# Nanobody changes against a GGDEF domain-containing protein

Target, a GGDEF domain-containing protein from an Acidobacteriota bacterium: MELESIPAYSGFRGGQVGQPYNEAAFRHFLHVDRRRAERSTRSLLLVLVAVRQSAGRSAKLTDATAAALFRGLDACVREVDFVGWYREGHVAAAVLPQGVKAAGEVTHLVAERVLRALKKLLPAEQSRNVRVRVVRLGGRVRI

Starting nanobody binder, numbered sequentially along the chain: QVQLQESGGGLVQAGGSLRLSCAASGNTSGIWLMGWYRQAPGKEREFVAAILDDGGTGYADSVKGRFTISRDNAKNTVYLQMNSLKPEDTAVYYCASSNFLYWGQGTQVTVSS

Structure prediction before any mutation:
Amino acid sequence: MELESIPAYSGFRGGQVGQPYNEAAFRHFLHVDRRRAERSTRSLLLVLVAVRQSAGRSAKLTDATAAALFRGLDACVREVDFVGWYREGHVAAAVLPQGVKAAGEVTHLVAERVLRALKKLLPAEQSRNVRVRVVRLGGRVRI
Amino acid sequence: QVQLQESGGGLVQAGGSLRLSCAASGNTSGIWLMGWYRQAPGKEREFVAAILDDGGTGYADSVKGRFTISRDNAKNTVYLQMNSLKPEDTAVYYCASSNFLYWGQGTQVTVSS
Repeated sequence: MELESIPAYSGFRGGQVGQPYNEAAFRHFLHVDRRRAERSTRSLLLVLVAVRQSAGRSAKLTDATAAALFRGLDACVREVDFVGWYREGHVAAAVLPQGVKAAGEVTHLVAERVLRALKKLLPAEQSRNVRVRVVRLGGRVRI
Repeated sequence: QVQLQESGGGLVQAGGSLRLSCAASGNTSGIWLMGWYRQAPGKEREFVAAILDDGGTGYADSVKGRFTISRDNAKNTVYLQMNSLKPEDTAVYYCASSNFLYWGQGTQVTVSS
């Protein structure tokens, strides 16, 4: 791995404030955590946030909007493992470790909480178009 | 570290009520979602109810209308009011924190027919 070619970089971990991971670093650490979860009864939640520009497409985020999204993710899900770009400039994300398989009702509550928190931080136009998706990954899988 | 302590379980006749409590202690500043799961003998642990620190709630279909979850943020305590109890509600009830990394030891609820 070419980690030395990546600028000194840290995501938010265990309550420490840091810069969000770029897409390459985020996807790398997500892959590691996902593989670990798949070998156990543990799962993780992947929280994805975008602002729609038109039907089905996400907008390229300004630096100000991106900062607001990452600030909101960090603030509203305090037990997040790390945050960063799932897709650079378009989809912000957070990884939440889970001790057991999350129920669908819990996944829905997390999405609603994140959405409500982000709508308070964004201008009205972006607030109308912000979308949150929560995906459960890992857990008990027969291979 | 967060520690969760359940209380309020016991034996009750069908149709009766119980109120469970879960007190959180330790480093609780990061807890924004708390919930209840239960496990009956020979069954998998199942979701019962959850509550957000801003008051949003969710319930399993099997308990909607009978159980109410509530929260006292000043005491870091979550309550589960269980009304119209049925024998099928017999289980060990566990309190859990937002990422379910912290669990209490459980409290037994037994509903006699």

All structures and outcomes here came from computational prediction, and none was measured in an experiment.

## Trial 1: S29G

Binder S29, in CDR1, only grazed target R78. With S29G, the complex was predicted to be about as tightly bound as the starting design, which remained the reference, the best design so far. Glycine kept the same marginal contact, suggesting that the serine hydroxyl had contributed little.

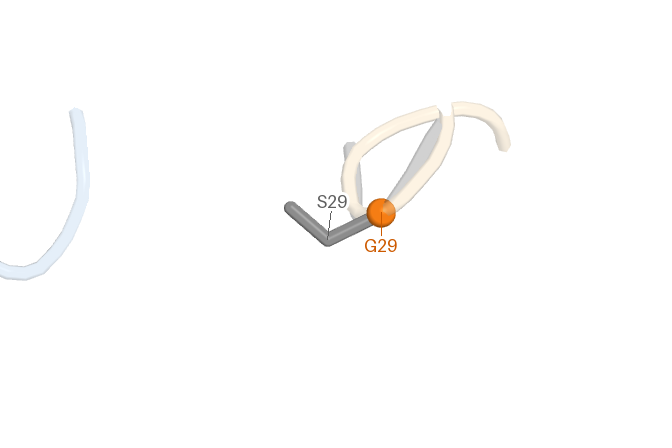
S29G, with no target residue near enough to draw; close-ups show the old side chain in gray, the new one in orange and target residues in blue. Here and below, any dashes link polar atoms that lie close in one sampled model; a bond that most other predictions lack is treated as absent in the text.

## Trial 2: L101Y

Binder L101, in CDR3, lay at the fringe of target R42, P97, Q98 and G99. The takeaway for L101Y was that predicted binding held steady, so the change was not kept. Tyrosine rested against target P97, Q98 and G99, while binder N99 gained a hydrogen bond to target E79 and contact with Q98. The contacts did not explain why these additions brought no benefit.

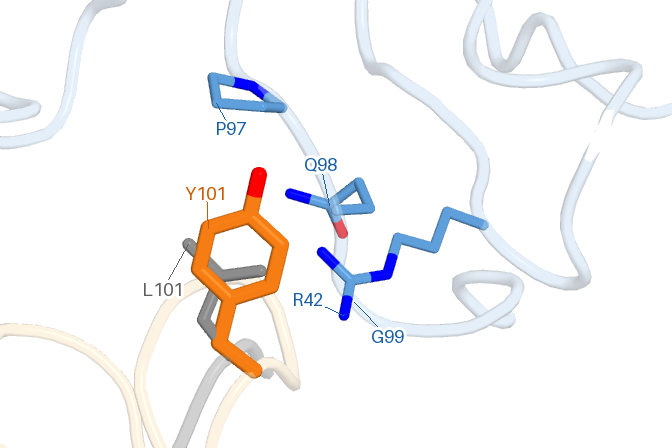
L101Y with target R42, P97, Q98 and G99.

## Trial 3: A50L

Binder A50, in CDR2, made slight contact with L109 on a target helix. The A50L variant was dropped, as it was predicted to bind far worse. It could not be placed reliably on the target. Leucine may have been too bulky for the space beside the helix.

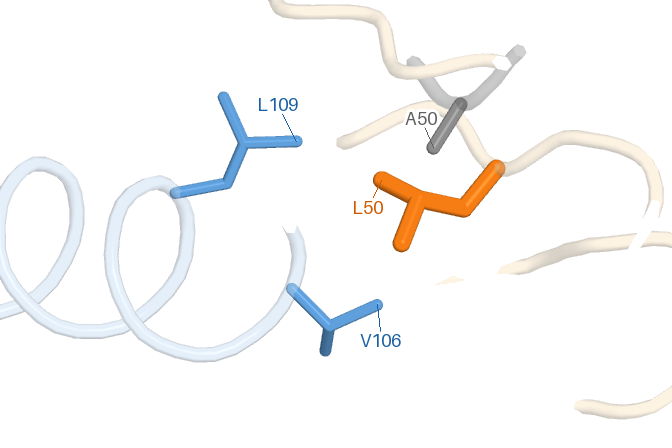
A50L with target V106 and L109.

## Trial 4: D54E

Binder D54, in CDR2, formed a salt bridge with target R116. Following D54E, predicted affinity increased, and the variant became the reference. Glutamate paired with both R113 and R116 on the target helix. Its extra methylene probably let the same negative charge reach between the arginines. Elsewhere, binder N27 gained a backbone hydrogen bond to target R78, and binder N99 gained contact with target Q98.

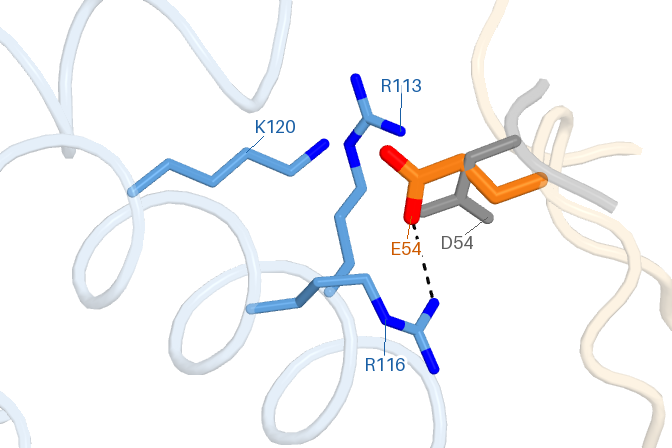
D54E with target R113, R116 and K120.

## Trial 5: N99Y

Binder N99, in CDR3, lay against target Q98 and hydrogen-bonded to it, and also paired backbone to backbone with target G99. Computed against the reference, N99Y was negative for binding and was set aside. Tyrosine instead contacted target V77 and L96 and hydrogen-bonded to the V77 backbone. The binder also lost the N27 bond to target R78 and the L101 contact with target E79. The ring's new contacts apparently could not replace the close polar fit of the smaller asparagine.

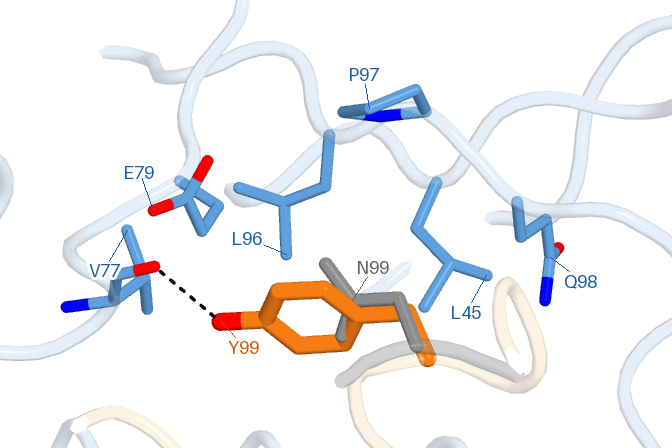
N99Y with target L45, V77, E79, L96, P97 and Q98.

## Trial 6: G58M

Binder G58, in CDR2, just brushed target L109. With G58M, the complex was predicted to be much more loosely bound, and glycine stayed. No dependable binding orientation emerged. A long side chain may have crowded the target helix, as suspected for A50L, or the binder may have needed glycine's backbone freedom.

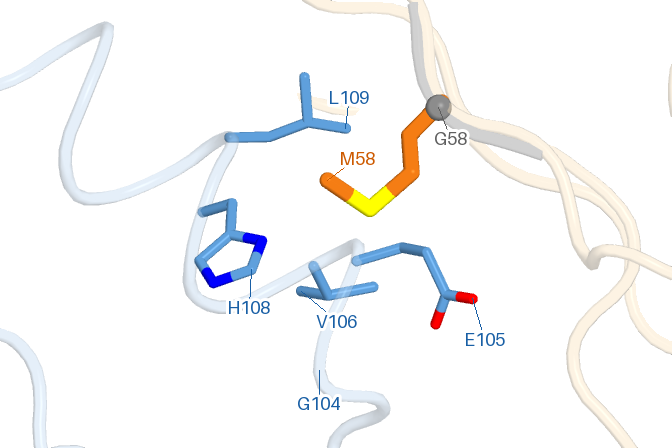
G58M, with the variant laid onto the earlier design's pose, and target G104, E105, V106, H108 and L109.

## Trial 7: G30Y

Binder G30, in CDR1, had only a glancing contact with target R78. For G30Y, the takeaway was little movement in predicted binding, and the reference stood. Tyrosine lay against R78, binder W32 gained a hydrogen bond to the target V77 backbone, and binder N99 met target E79. However, N99 lost its hydrogen bond and contact with target Q98, and binder N27 lost its bond to R78. Gains and losses seemed to cancel.

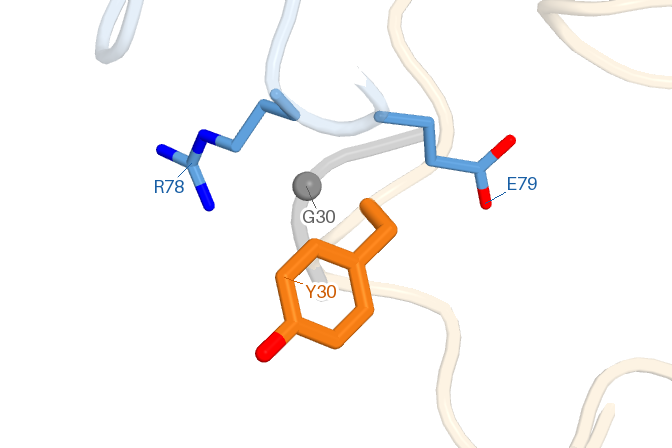
G30Y with target R78 and E79.

## Trial 8: F100M

Binder F100, in CDR3, sat against target V100 and V106. The F100M variant brought no real gain or loss in predicted binding and was not carried forward. Methionine kept target V100 and traded V106 for Q98 and A102. Binder W32 and N99 gained interactions with target E79, while binder L101 lost contact with it, and the hydrogen bonds from binder N27 and N99 to target R78 and Q98, respectively, disappeared. A flexible hydrophobic side chain could apparently stand in for the ring.

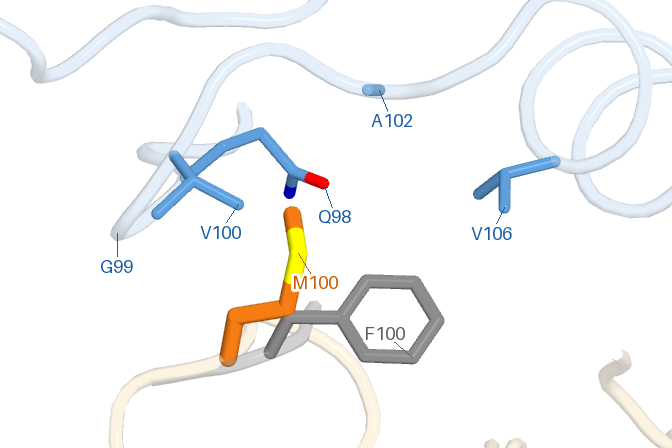
F100M with target Q98, G99, V100, A102 and V106.

## Trial 9: Y102W

Binder Y102, in CDR3, scarcely reached target E79. Predicted affinity was roughly maintained following Y102W, leaving the reference in place. Tryptophan made fuller contact with E79, and binder N99 picked up target E79 and P97. Binder L101 lost target E79 and Q98, and the binder's N27 bond went too. The larger ring seemed mainly to redistribute contacts within CDR3.

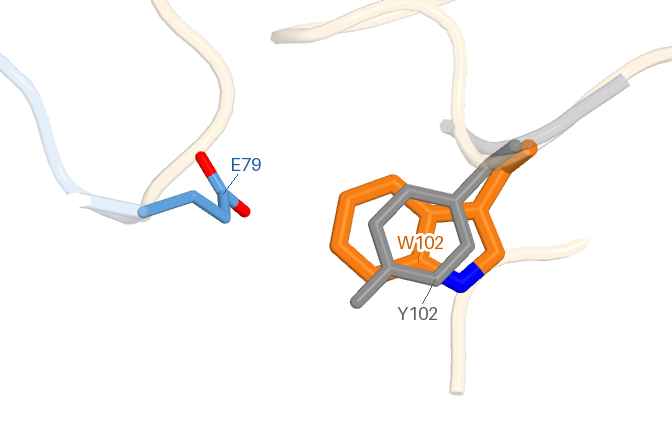
Y102W with target E79.

## Trial 10: S29Y

Binder S29 still only skimmed target R78. The computed outcome of S29Y was flat for binding, so serine was retained. Tyrosine settled against R78, and binder W32 gained a hydrogen bond to the target V77 backbone, while binder N27 lost its bond to R78. With glycine, serine and tyrosine faring alike, this position probably mattered little.

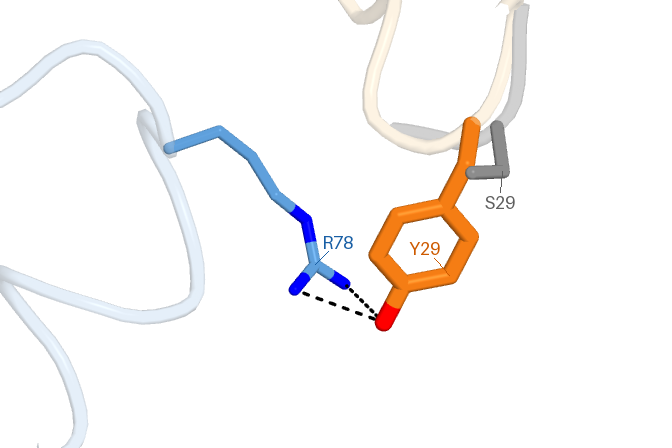
S29Y with target R78.

## Trial 11: W32P

Binder W32, in CDR1, spanned target V77, R78, V110 and R113. With W32P, the modelled complex seemed far more loosely bound, and the change was discarded. The prediction gave no trustworthy placement. Proline removed a broad ring that had covered valines and arginines, and it also constrained the backbone. Either effect could have accounted for the loss.

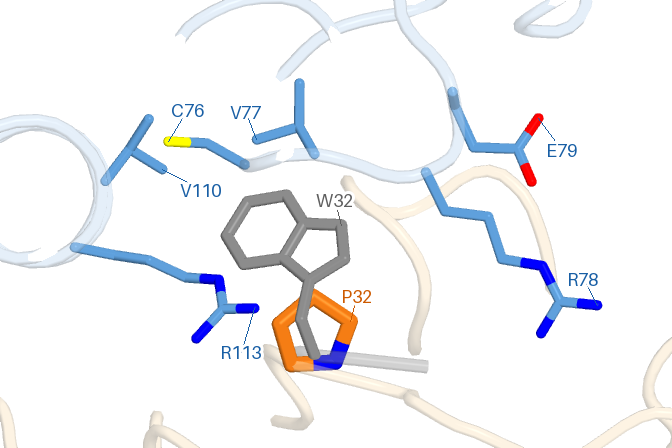
W32P with target C76, V77, R78, E79, V110 and R113.

## Trial 12: F100Y

Binder F100 contacted the hydrophobic side chains of target V100 and V106. The takeaway for F100Y was that predicted binding deteriorated, so phenylalanine stayed. Tyrosine left those valines and only grazed target Q98. Binder N99 lost its backbone pairing with target G99, and the binder's N27 bond was also lost. Since methionine had been tolerated, the likely difficulty was fitting a hydroxyl on a rigid ring into a nonpolar site.

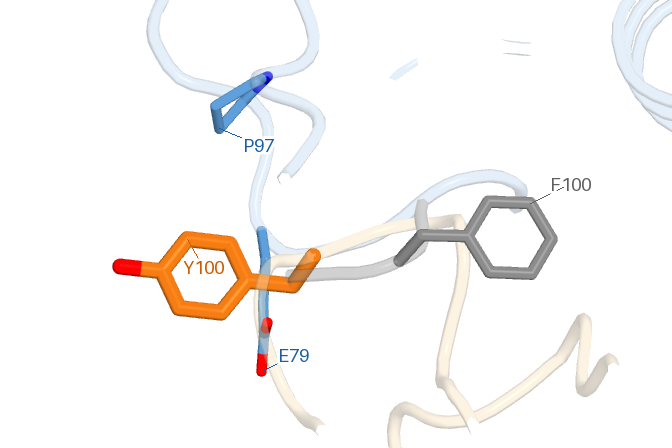
F100Y, with the old binder laid onto the new pose, and target E79 and P97.

## Trial 13: Y59L

Binder Y59, in CDR2, had marginal contact with target E105. The Y59L variant was predicted to bind neither better nor worse and was not adopted. Leucine stayed just as peripheral to E105, although binder N99 and L101 lost contact with target Q98. The tyrosine ring appeared to be dispensable for this interface.

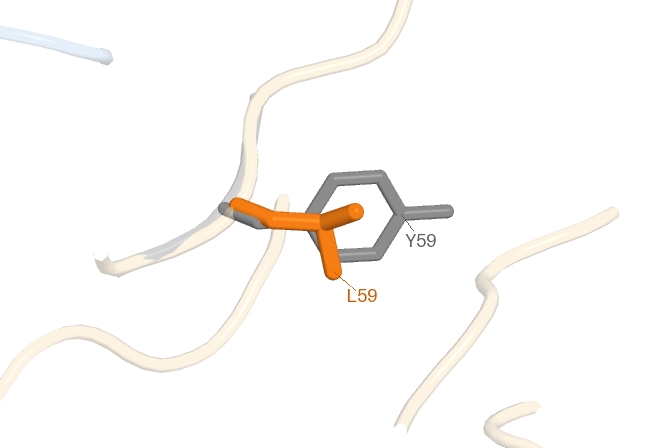
Y59L, with no target residue near enough to draw.

## Trial 14: L101E

In the current reference, binder L101 rested against target E79, P97 and Q98. Following L101E, predicted affinity stayed about the same, and the reference was unchanged. Glutamate made no consistent target contact. Binder W32 and N99 gained interactions with target E79, while binder N27 and N99 lost their hydrogen bonds to target R78 and Q98, respectively. Leucine had perhaps contributed little, or its neighbors compensated for its removal.

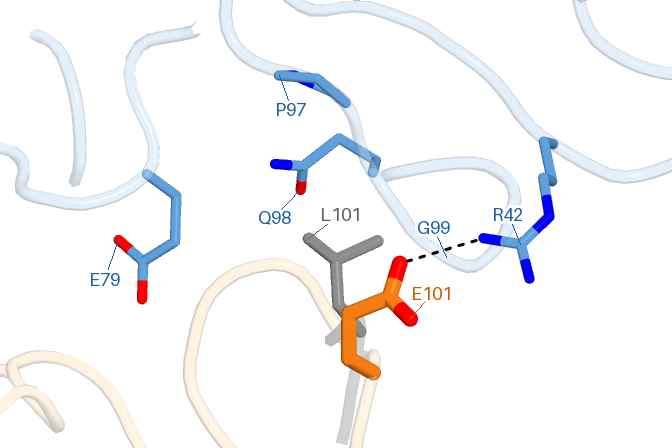
L101E with target R42, E79, P97, Q98 and G99.

## Trial 15: L101F

Binder L101 again started out against target E79, P97 and Q98. Computed against the reference, L101F was positive for binding, and D54E+L101F became the new reference. Phenylalanine gave up E79 but covered target R42, P97, Q98 and G99. Binder N99 gained contact with target L96, and the binder's N27 bond was lost. A flat, nonpolar ring probably suited this surface of proline, backbone and arginine. Tyrosine had brought no gain, perhaps because it did not engage R42, though it had been tested before D54E.

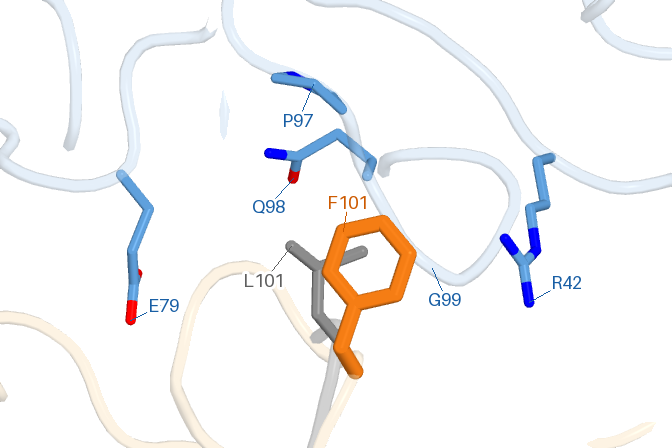
L101F with target R42, E79, P97, Q98 and G99.

## Trial 16: F101Q

Binder F101 lay across target R42, P97, Q98 and G99. With F101Q, the complex was predicted to be far more loosely bound, so phenylalanine was kept. Glutamine left that patch and made only faint contact with target E79, consistent with the ring having been useful. The contacts did not explain the size of the drop, given that the similarly shaped glutamate had matched leucine.

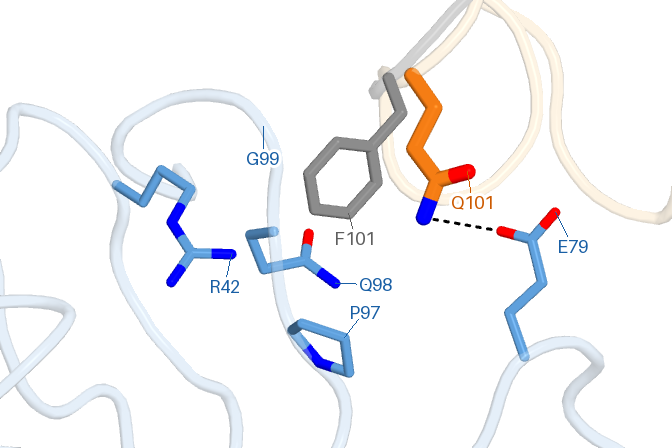
F101Q with target R42, E79, P97, Q98 and G99.

## Trial 17: G30R

Binder G30 lay at the edge of target R78. The takeaway for G30R was weaker predicted binding, and the change was rejected. Arginine formed a salt bridge with target E79, but binder Y37 lost target V100, and binder N99 lost contact with target L96 and Q98. Tyrosine had been tolerated here, so bulk alone was an unlikely cause. The new charge pair may have drawn the binder away from more useful contacts.

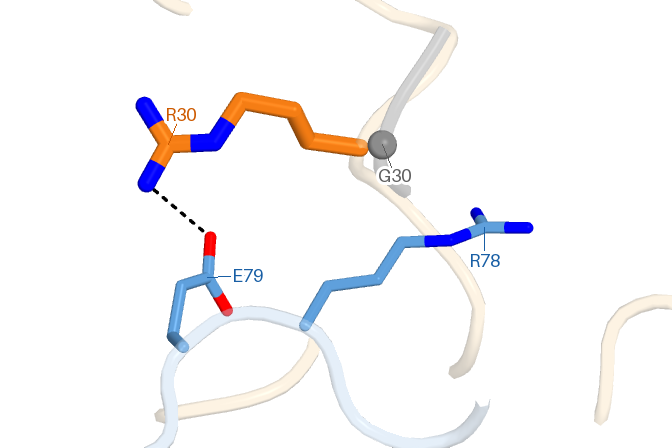
G30R with target R78 and E79.

## The final design

The best design was D54E+L101F. It was predicted to bind far better than the start, with moderate confidence in the modelled interface.

Final sequence: QVQLQESGGGLVQAGGSLRLSCAASGNTSGIWLMGWYRQAPGKEREFVAAILDEGGTGYADSVKGRFTISRDNAKNTVYLQMNSLKPEDTAVYYCASSNFFYWGQGTQVTVSS

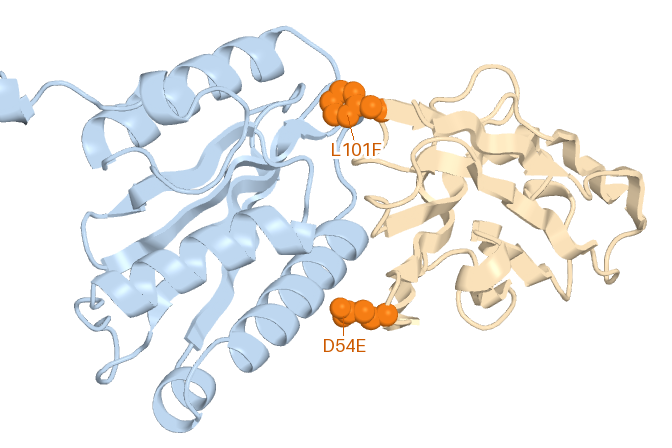
The final complex, with the target in pale blue, the binder in pale orange and the side chains that differ from the start as orange spheres.

## What the predictions favored

On the target's helical surface, the predictions favored acidic binder residues facing R113 and R116, with glutamate preferred to aspartate at position 54 and D53 also pairing with R113. Binder W32 supplied a broad aromatic contact across target V77, R78, L96, V110 and R113. Binder F47 and L52 also lay against the helical surface, and binder Y37 and W103 met target V100, though none of these, nor D53, was varied.

Along the target strand and loop from L96 to V100, the predictions favored a compact hydrogen-bonding asparagine at binder position 99, nonpolar phenylalanine or methionine at 100, and phenylalanine at 101, reaching target R42.

They disfavored larger side chains at binder positions 50 and 58 near target L109, proline at 32, tyrosine at 99 or 100, glutamine in place of F101, and arginine at 30. Binder positions 29, 59 and 102 tolerated the changes tried, and added contact with target R78 or E79 was not enough to improve predicted binding.